Interviewer: The starting design is a 76-residue minibinder against an SRPBCC domain-containing protein from Burkholderia.

Target: MRGMRRPHRATHPPGPPASARVFPAAAARPSARARGAILTLNLTRYAAMTKPSNLVTSITVAIDAPASVVWEVLTDFPRYGEWNTFCVGLETTGRIGDFVYMQVRIPGTETVIPVNEILVACEPERLLSWEQRPTDANKDAARRDQYVEADGAERCRYFTTDQFLGINAETIMREHGGWVKQGFDQCARDVKQRAEALHAARRRKSA

Starting binder: MKRERLEIQLRFLRKFVSDFGFRDMKEAKSIEEFEEALEALKKKVESGEATEEEERFYGQLAQAVDFLKEIEEEED

Predicted complex (target, then binder):
């Protein structure tokens, strides 16, 4: 049971209201009935609170490696510093609900900022997501989604998004959306480069 | 084990606060100790004395403490 009695009613002034997140619609349609009341409630809430104008979407890269190899790259968290020029360090247990502690480089600079978020999706060969939830105090609410889409047995596609959320979503988009876009585009290229190198090396050993 | 999971998250949070430069919070070893330090930062934010980065940090830390509490309740 989650009957938390936090004295979160801080002294005035009050903080901004909270917001929810959106799920991208990239998959084949599931049965609406099978996704019942739980999904309908979540999607309705997210759709009412999120708008495309506060969404950063990376380029989509075509990758000459299986989705499984891309997934290995994305989930080999201790090695992020070897290939990822945007997220230069990442620590997590990989368990849903646990922290994702990151070191993020602002593109084109030597500035690295610490970022701590919550892992909310880790669906093999398909979706890796983490987020900062909108709360009264949180001015940087966003959901990062990383998509992998198989394209046969030896190729796939990858792209990643950041949905800014909460009362500050438009401000976050205006002030940070540009460098987030640059970072995500570079991350997509980094994923492609690393996965293709790994796959090619494996094929040479099997040949 | 729930205690081991919580200890790992506490270690990550101490690392996060240390990298941000908040000396007093890097010593915290429990949710309650983080809440005490968070309250001091909250007062700075409410008084208008916090920088924009300190306000961002307060928001992220408050969310992280809330998630630690959720983890603790789930495992108890």

How does it sit?

Designer: Two helices lie against the target's strands and adjoining loops. Helix 1 covers target Glu91, Asp98, Phe99, Tyr101 and Pro114, while helix 4 reaches target Phe99, Ile118, Arg133 and Asp140. All structures and binding effects here are computed predictions, not measurements.

Interviewer: Does the variant with p.Gln9Trp and p.Lys15Met, in helix 1, bind less well than the start?

Designer: Yes, far less well, by prediction. Binder Gln9 hydrogen-bonds to target Asp98 and the Phe99 backbone, and binder Lys15 forms a salt bridge with target Glu91. Losing those polar groups may hurt, but the variant cannot be placed reliably, so its contacts are unknown.

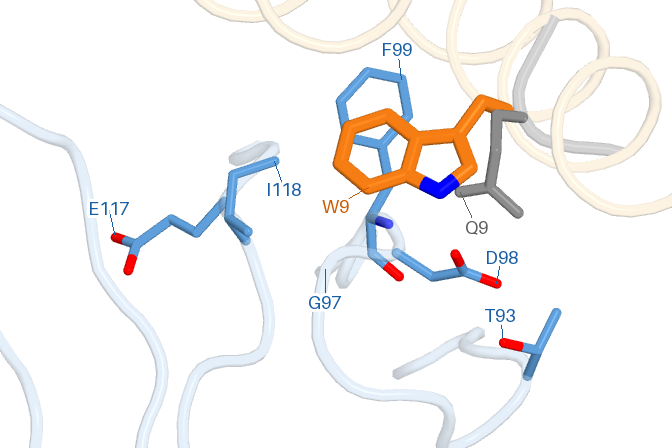
The p.Gln9Trp substitution, laid onto the earlier pose near target Asp98 and Phe99, with the old side chain gray, the new orange and target residues blue. Dashes in these pictures mark polar contacts in a single prediction; some don't hold up in repeat predictions, and the text doesn't count them.

Interviewer: Might p.Phe12Ile, in helix 1, be expected to bind more poorly?

Designer: No; it should bind better, and becomes the running best. Isoleucine keeps target Glu91 and Phe99 and trades Thr92 for Tyr101. The binder shifts, and its Arg11 pairs with target Glu91. The smaller, branched side chain may let the helix settle better.

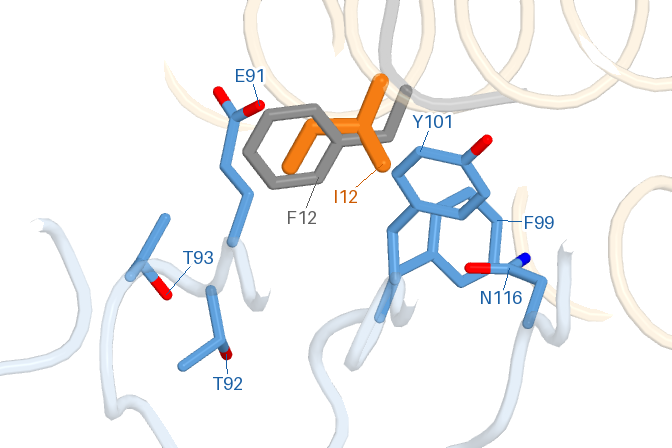
The p.Phe12Ile substitution among target Glu91, Phe99 and Tyr101.

Interviewer: How does p.Ile12Tyr affect the thermodynamic favourability of binding?

Designer: Predicted favourability goes down. Tyrosine keeps isoleucine's partners and adds target Thr92, but the binder moves and its Gln60 loses a hydrogen bond to the target's Asn116 backbone. Both rings trail isoleucine, suggesting that shape matters more than reach.

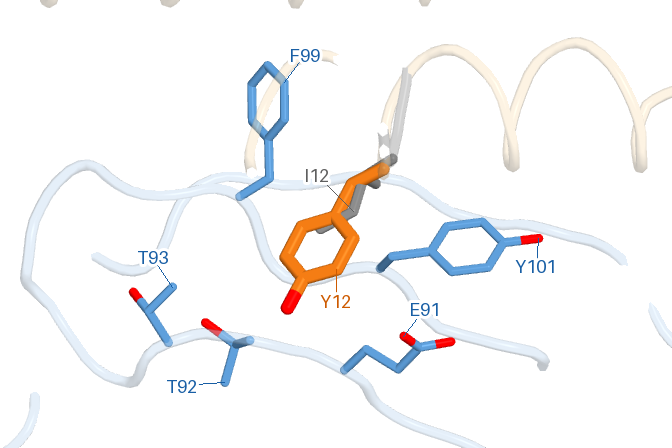
The p.Ile12Tyr substitution beside target Thr92, Phe99 and Tyr101.

Interviewer: Do p.Arg5Gln, p.Leu13Ile and p.Phe20Tyr, all in helix 1, push affinity up or down?

Designer: Down, as modelled. Binder Gln5 offers target Asp98 a hydrogen bond in place of a salt bridge. Binder Ile13 rests more fully on target Phe99, and position 20 stays against target Pro114. The lost charge pair is a plausible cause, though not isolated.

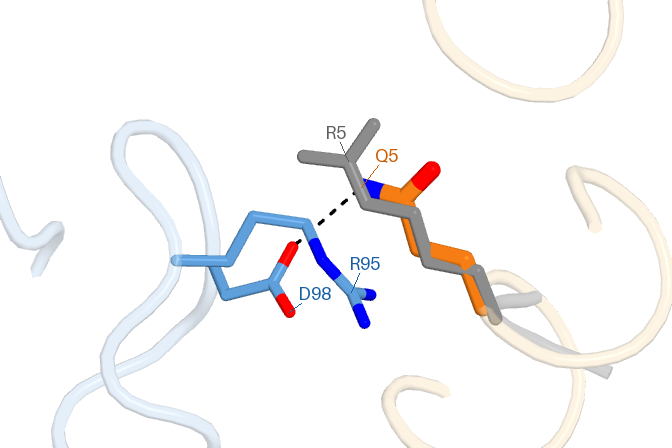
The p.Arg5Gln substitution near target Arg95 and Asp98.

Interviewer: With p.Lys15Tyr, p.Phe16Val and p.Asp19Ser, would the binder lose grip?

Designer: Yes, its predicted grip loosens greatly. All three helix 1 positions still meet target Tyr101, but binder Tyr15 lacks the salt bridge to target Glu91, and the small Val16 no longer reaches target Pro114 or Val115. Lost charge and lost coverage could both contribute.

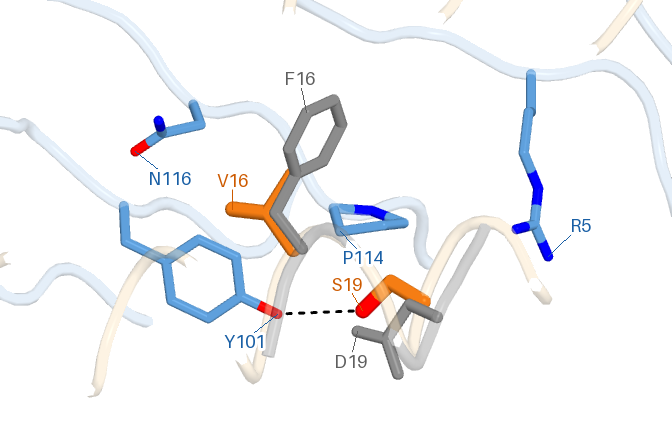
The p.Phe16Val and p.Asp19Ser substitutions by target Tyr101, Pro114 and Asn116.

Interviewer: Does the p.Arg5Lys and p.Gln63Lys variant bind less well than the running best?

Designer: Yes, computed binding is far weaker. Binder Lys5 still pairs with target Asp98. In helix 4, position 63 gives up target Ile118 and a hydrogen bond to the Arg133 backbone, lying against Gln132 and Asn138 instead. Binder Arg56 also loses its salt bridge to target Asp140, so that helix may be unseated.

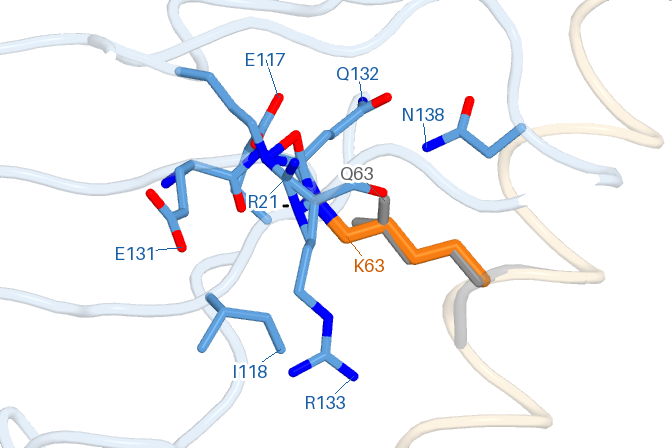
The p.Gln63Lys substitution among target Ile118, Gln132, Arg133 and Asn138.

Interviewer: Might p.Thr51Ser be expected to weaken binding?

Designer: No; predicted binding is similar, and it is not kept. The pose shifts, but neither side chain in this binder loop makes lasting contact with the target.

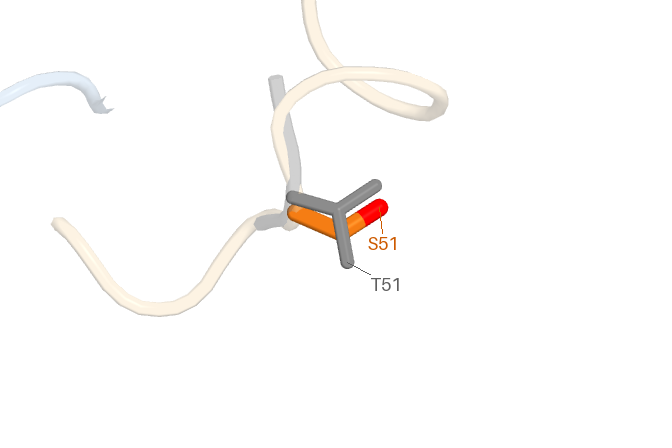
The p.Thr51Ser substitution, with no target residue close enough to draw.

Interviewer: What happens to the favourability of binding with p.Arg5Lys, p.Ile12Phe and p.Arg56Leu?

Designer: It drops sharply in the prediction. Binder Lys5 loses target Asp98 this time, and the restored Phe12 misses target Tyr101. In helix 4, Leu56 touches target Ile113 but cannot pair with Asp140. Two lost salt bridges probably add to the ring's poorer fit.

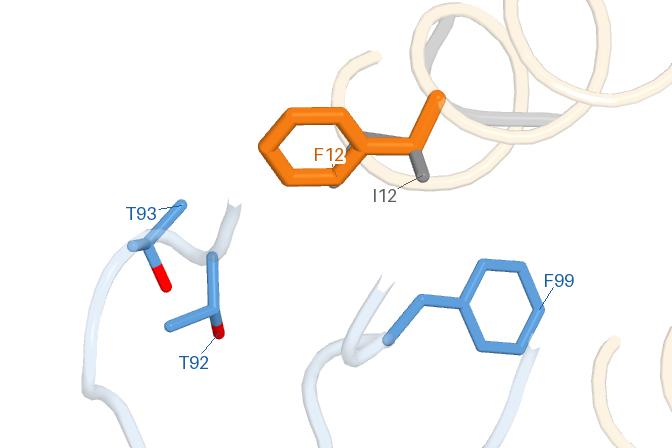
The p.Ile12Phe substitution near target Thr92, Thr93 and Phe99.

Interviewer: In your opinion, does p.Gln63Asp push affinity up or down?

Designer: Neither direction, the prediction suggests, so glutamine stays. Aspartate leaves target Ile118 and exchanges the hydrogen bond to the Arg133 backbone for a salt bridge with its side chain, apparently an even trade.

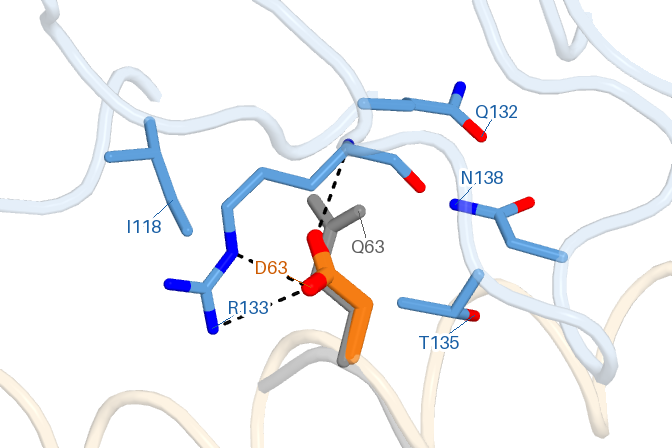
The p.Gln63Asp substitution beside target Ile118 and Arg133.

Interviewer: If the p.Phe20Met and p.Gln60Lys variant were made, would it lose grip?

Designer: No, its grip is expected to tighten, making it the running best. Flexible binder Met20 keeps the contact with target Pro114. In helix 4, Lys60 leaves target Asn116 and Gln132 for a salt bridge with Asp140. That charge match may help, even as binder Lys15 loses its bridge, but neither substitution is tested alone.

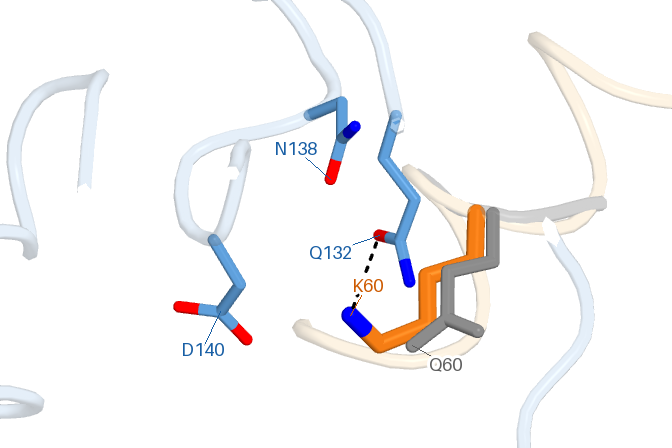
The p.Gln60Lys substitution near target Gln132 and Asp140.

Interviewer: Does the p.Ala62Asp variant bind less well than that?

Designer: No, about as well in the model, and it is set aside. This helix 4 alanine has no stable partner, and aspartate only grazes target Ala137.

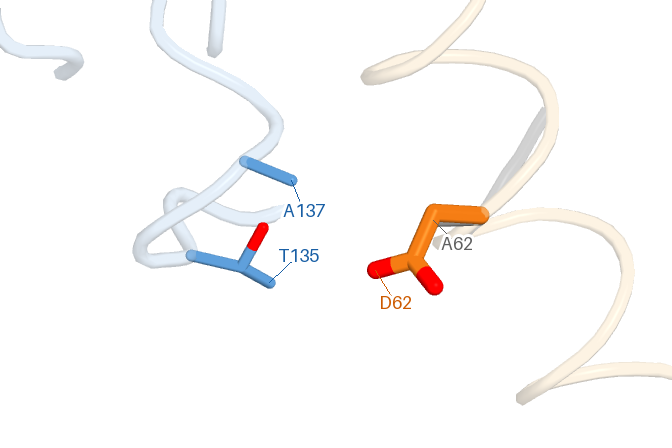
The p.Ala62Asp substitution by target Thr135 and Ala137.

Interviewer: Might p.Ile12Trp with p.Phe16Gly bind more poorly?

Designer: Yes, much poorer binding is expected. Binder Trp12 hydrogen-bonds to target Glu91 but leaves Phe99. Binder Gly16 scarcely reaches target Tyr101 and Pro114, which phenylalanine covers. Glycine also tends to destabilise helices, so either substitution could be costly.

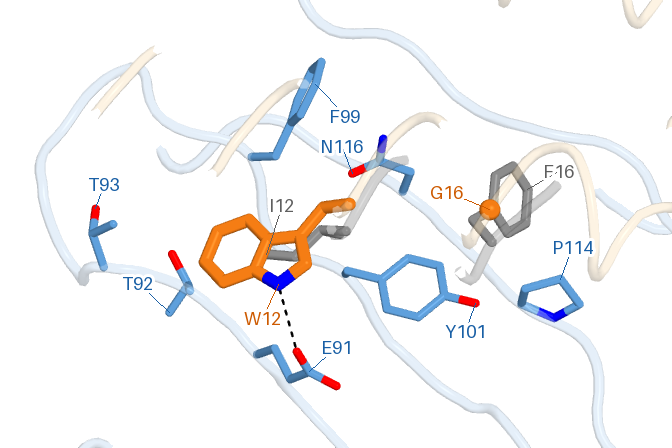
The p.Ile12Trp and p.Phe16Gly substitutions among target Glu91, Phe99, Tyr101 and Pro114.

Interviewer: How is binding favourability affected by p.Ile8Phe, p.Ala28Leu and p.Phe67Thr?

Designer: It is predicted to go up, and all three join the running best. In helix 1, the larger Phe8 spans target Thr92 as well as Thr93. In helix 4, Thr67 keeps target Ile118 and trades Arg133 for Phe99. Binder loop position 28 has no lasting contact either way. As the binder shifts, its Lys15 regains target Glu91 and its Ile71 meets target Asp98. Redistributed bulk may improve the fit, though no single substitution can be credited.

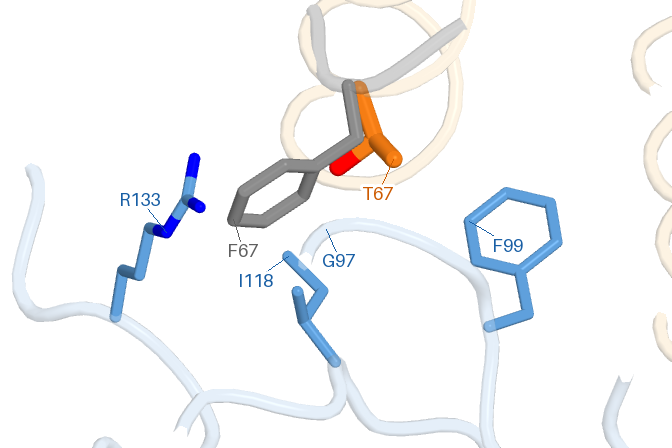
The p.Phe67Thr substitution near target Phe99, Ile118 and Arg133.

Interviewer: Which way do p.Lys15Phe, p.Gln63Met and p.Ile71Phe push affinity?

Designer: Down, by prediction. Binder Phe15 stays on target Tyr101 but cannot bridge to Glu91. Binder Met63 lies against target Arg133 without the backbone hydrogen bond, and binder Phe71 loses target Asp98, as does the hydrogen bond from binder Gln9. Hydrophobic contact seems not to repay the polar losses.

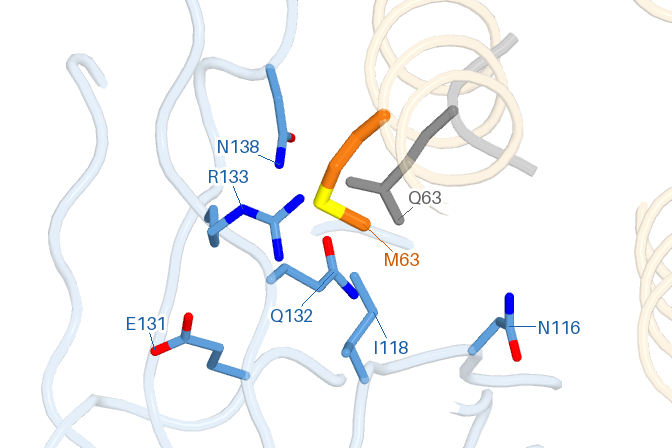
The p.Gln63Met substitution among target Ile118, Gln132 and Arg133.

Interviewer: Would a variant with p.Ser18Ala and p.Ala62Asp lose grip?

Designer: No, its modelled grip stays about the same, and neither is kept. Position 18 in helix 1 has no settled partner before or after. Binder Asp62 rests on target Ala137, while binder Arg11 loses its bridge to target Glu91, with little apparent net effect.

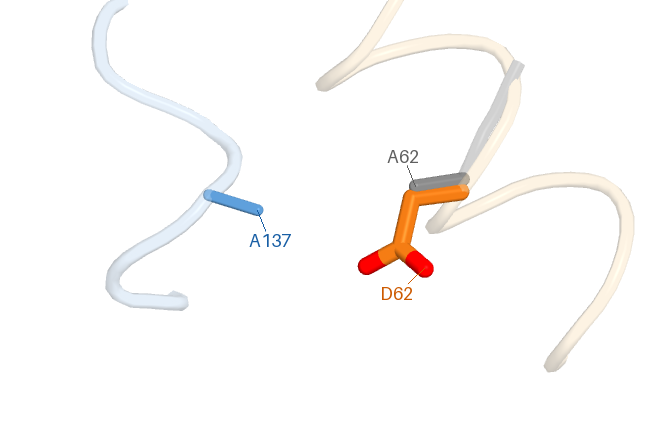
The p.Ala62Asp substitution beside target Ala137.

Interviewer: Which design is best overall?

Designer: The one carrying p.Ile8Phe, p.Phe12Ile, p.Phe20Met, p.Ala28Leu, p.Gln60Lys and p.Phe67Thr. It is predicted to bind far better than the start, with a confidently modelled interface.

Its sequence: MKRERLEFQLRILRKFVSDMGFRDMKELKSIEEFEEALEALKKKVESGEATEEEERFYGKLAQAVDTLKEIEEEED

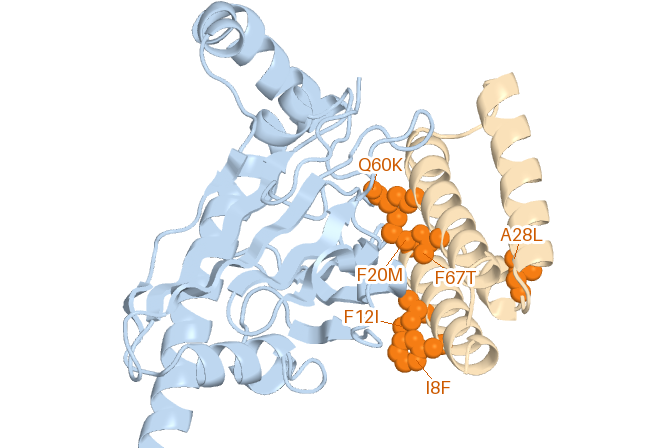
The whole final complex, with the target pale blue, the binder pale orange and side chains that differ from the start as orange spheres.

Interviewer: What does this target want from a binder?

Designer: The predictions favour a hydrophobic centre over target Phe99, Tyr101 and Pro114, with isoleucine rather than a ring at binder position 12, and substantial side chains at 16 and 20. Binder Ala64, Thr67 and Leu68 also cover target Phe99. A ring at 8 and a smaller residue at 67 are supported only as part of a combination.

Around that centre, they favour matched polar partners: binder Arg5 and Gln9 for target Asp98, binder Arg11 and Lys15 for target Glu91, binder Arg56 for target Asp140, and binder Glu70 plus glutamine or aspartate at 63 for target Arg133. Not every bridge looks essential, and the one from binder Lys60 does not persist in the final complex. Variants that shrink binder Phe16 or put hydrophobic residues at 9, 15, 56 or 63 fare worse, so the predictions favour avoiding those changes, although each comes alongside other substitutions.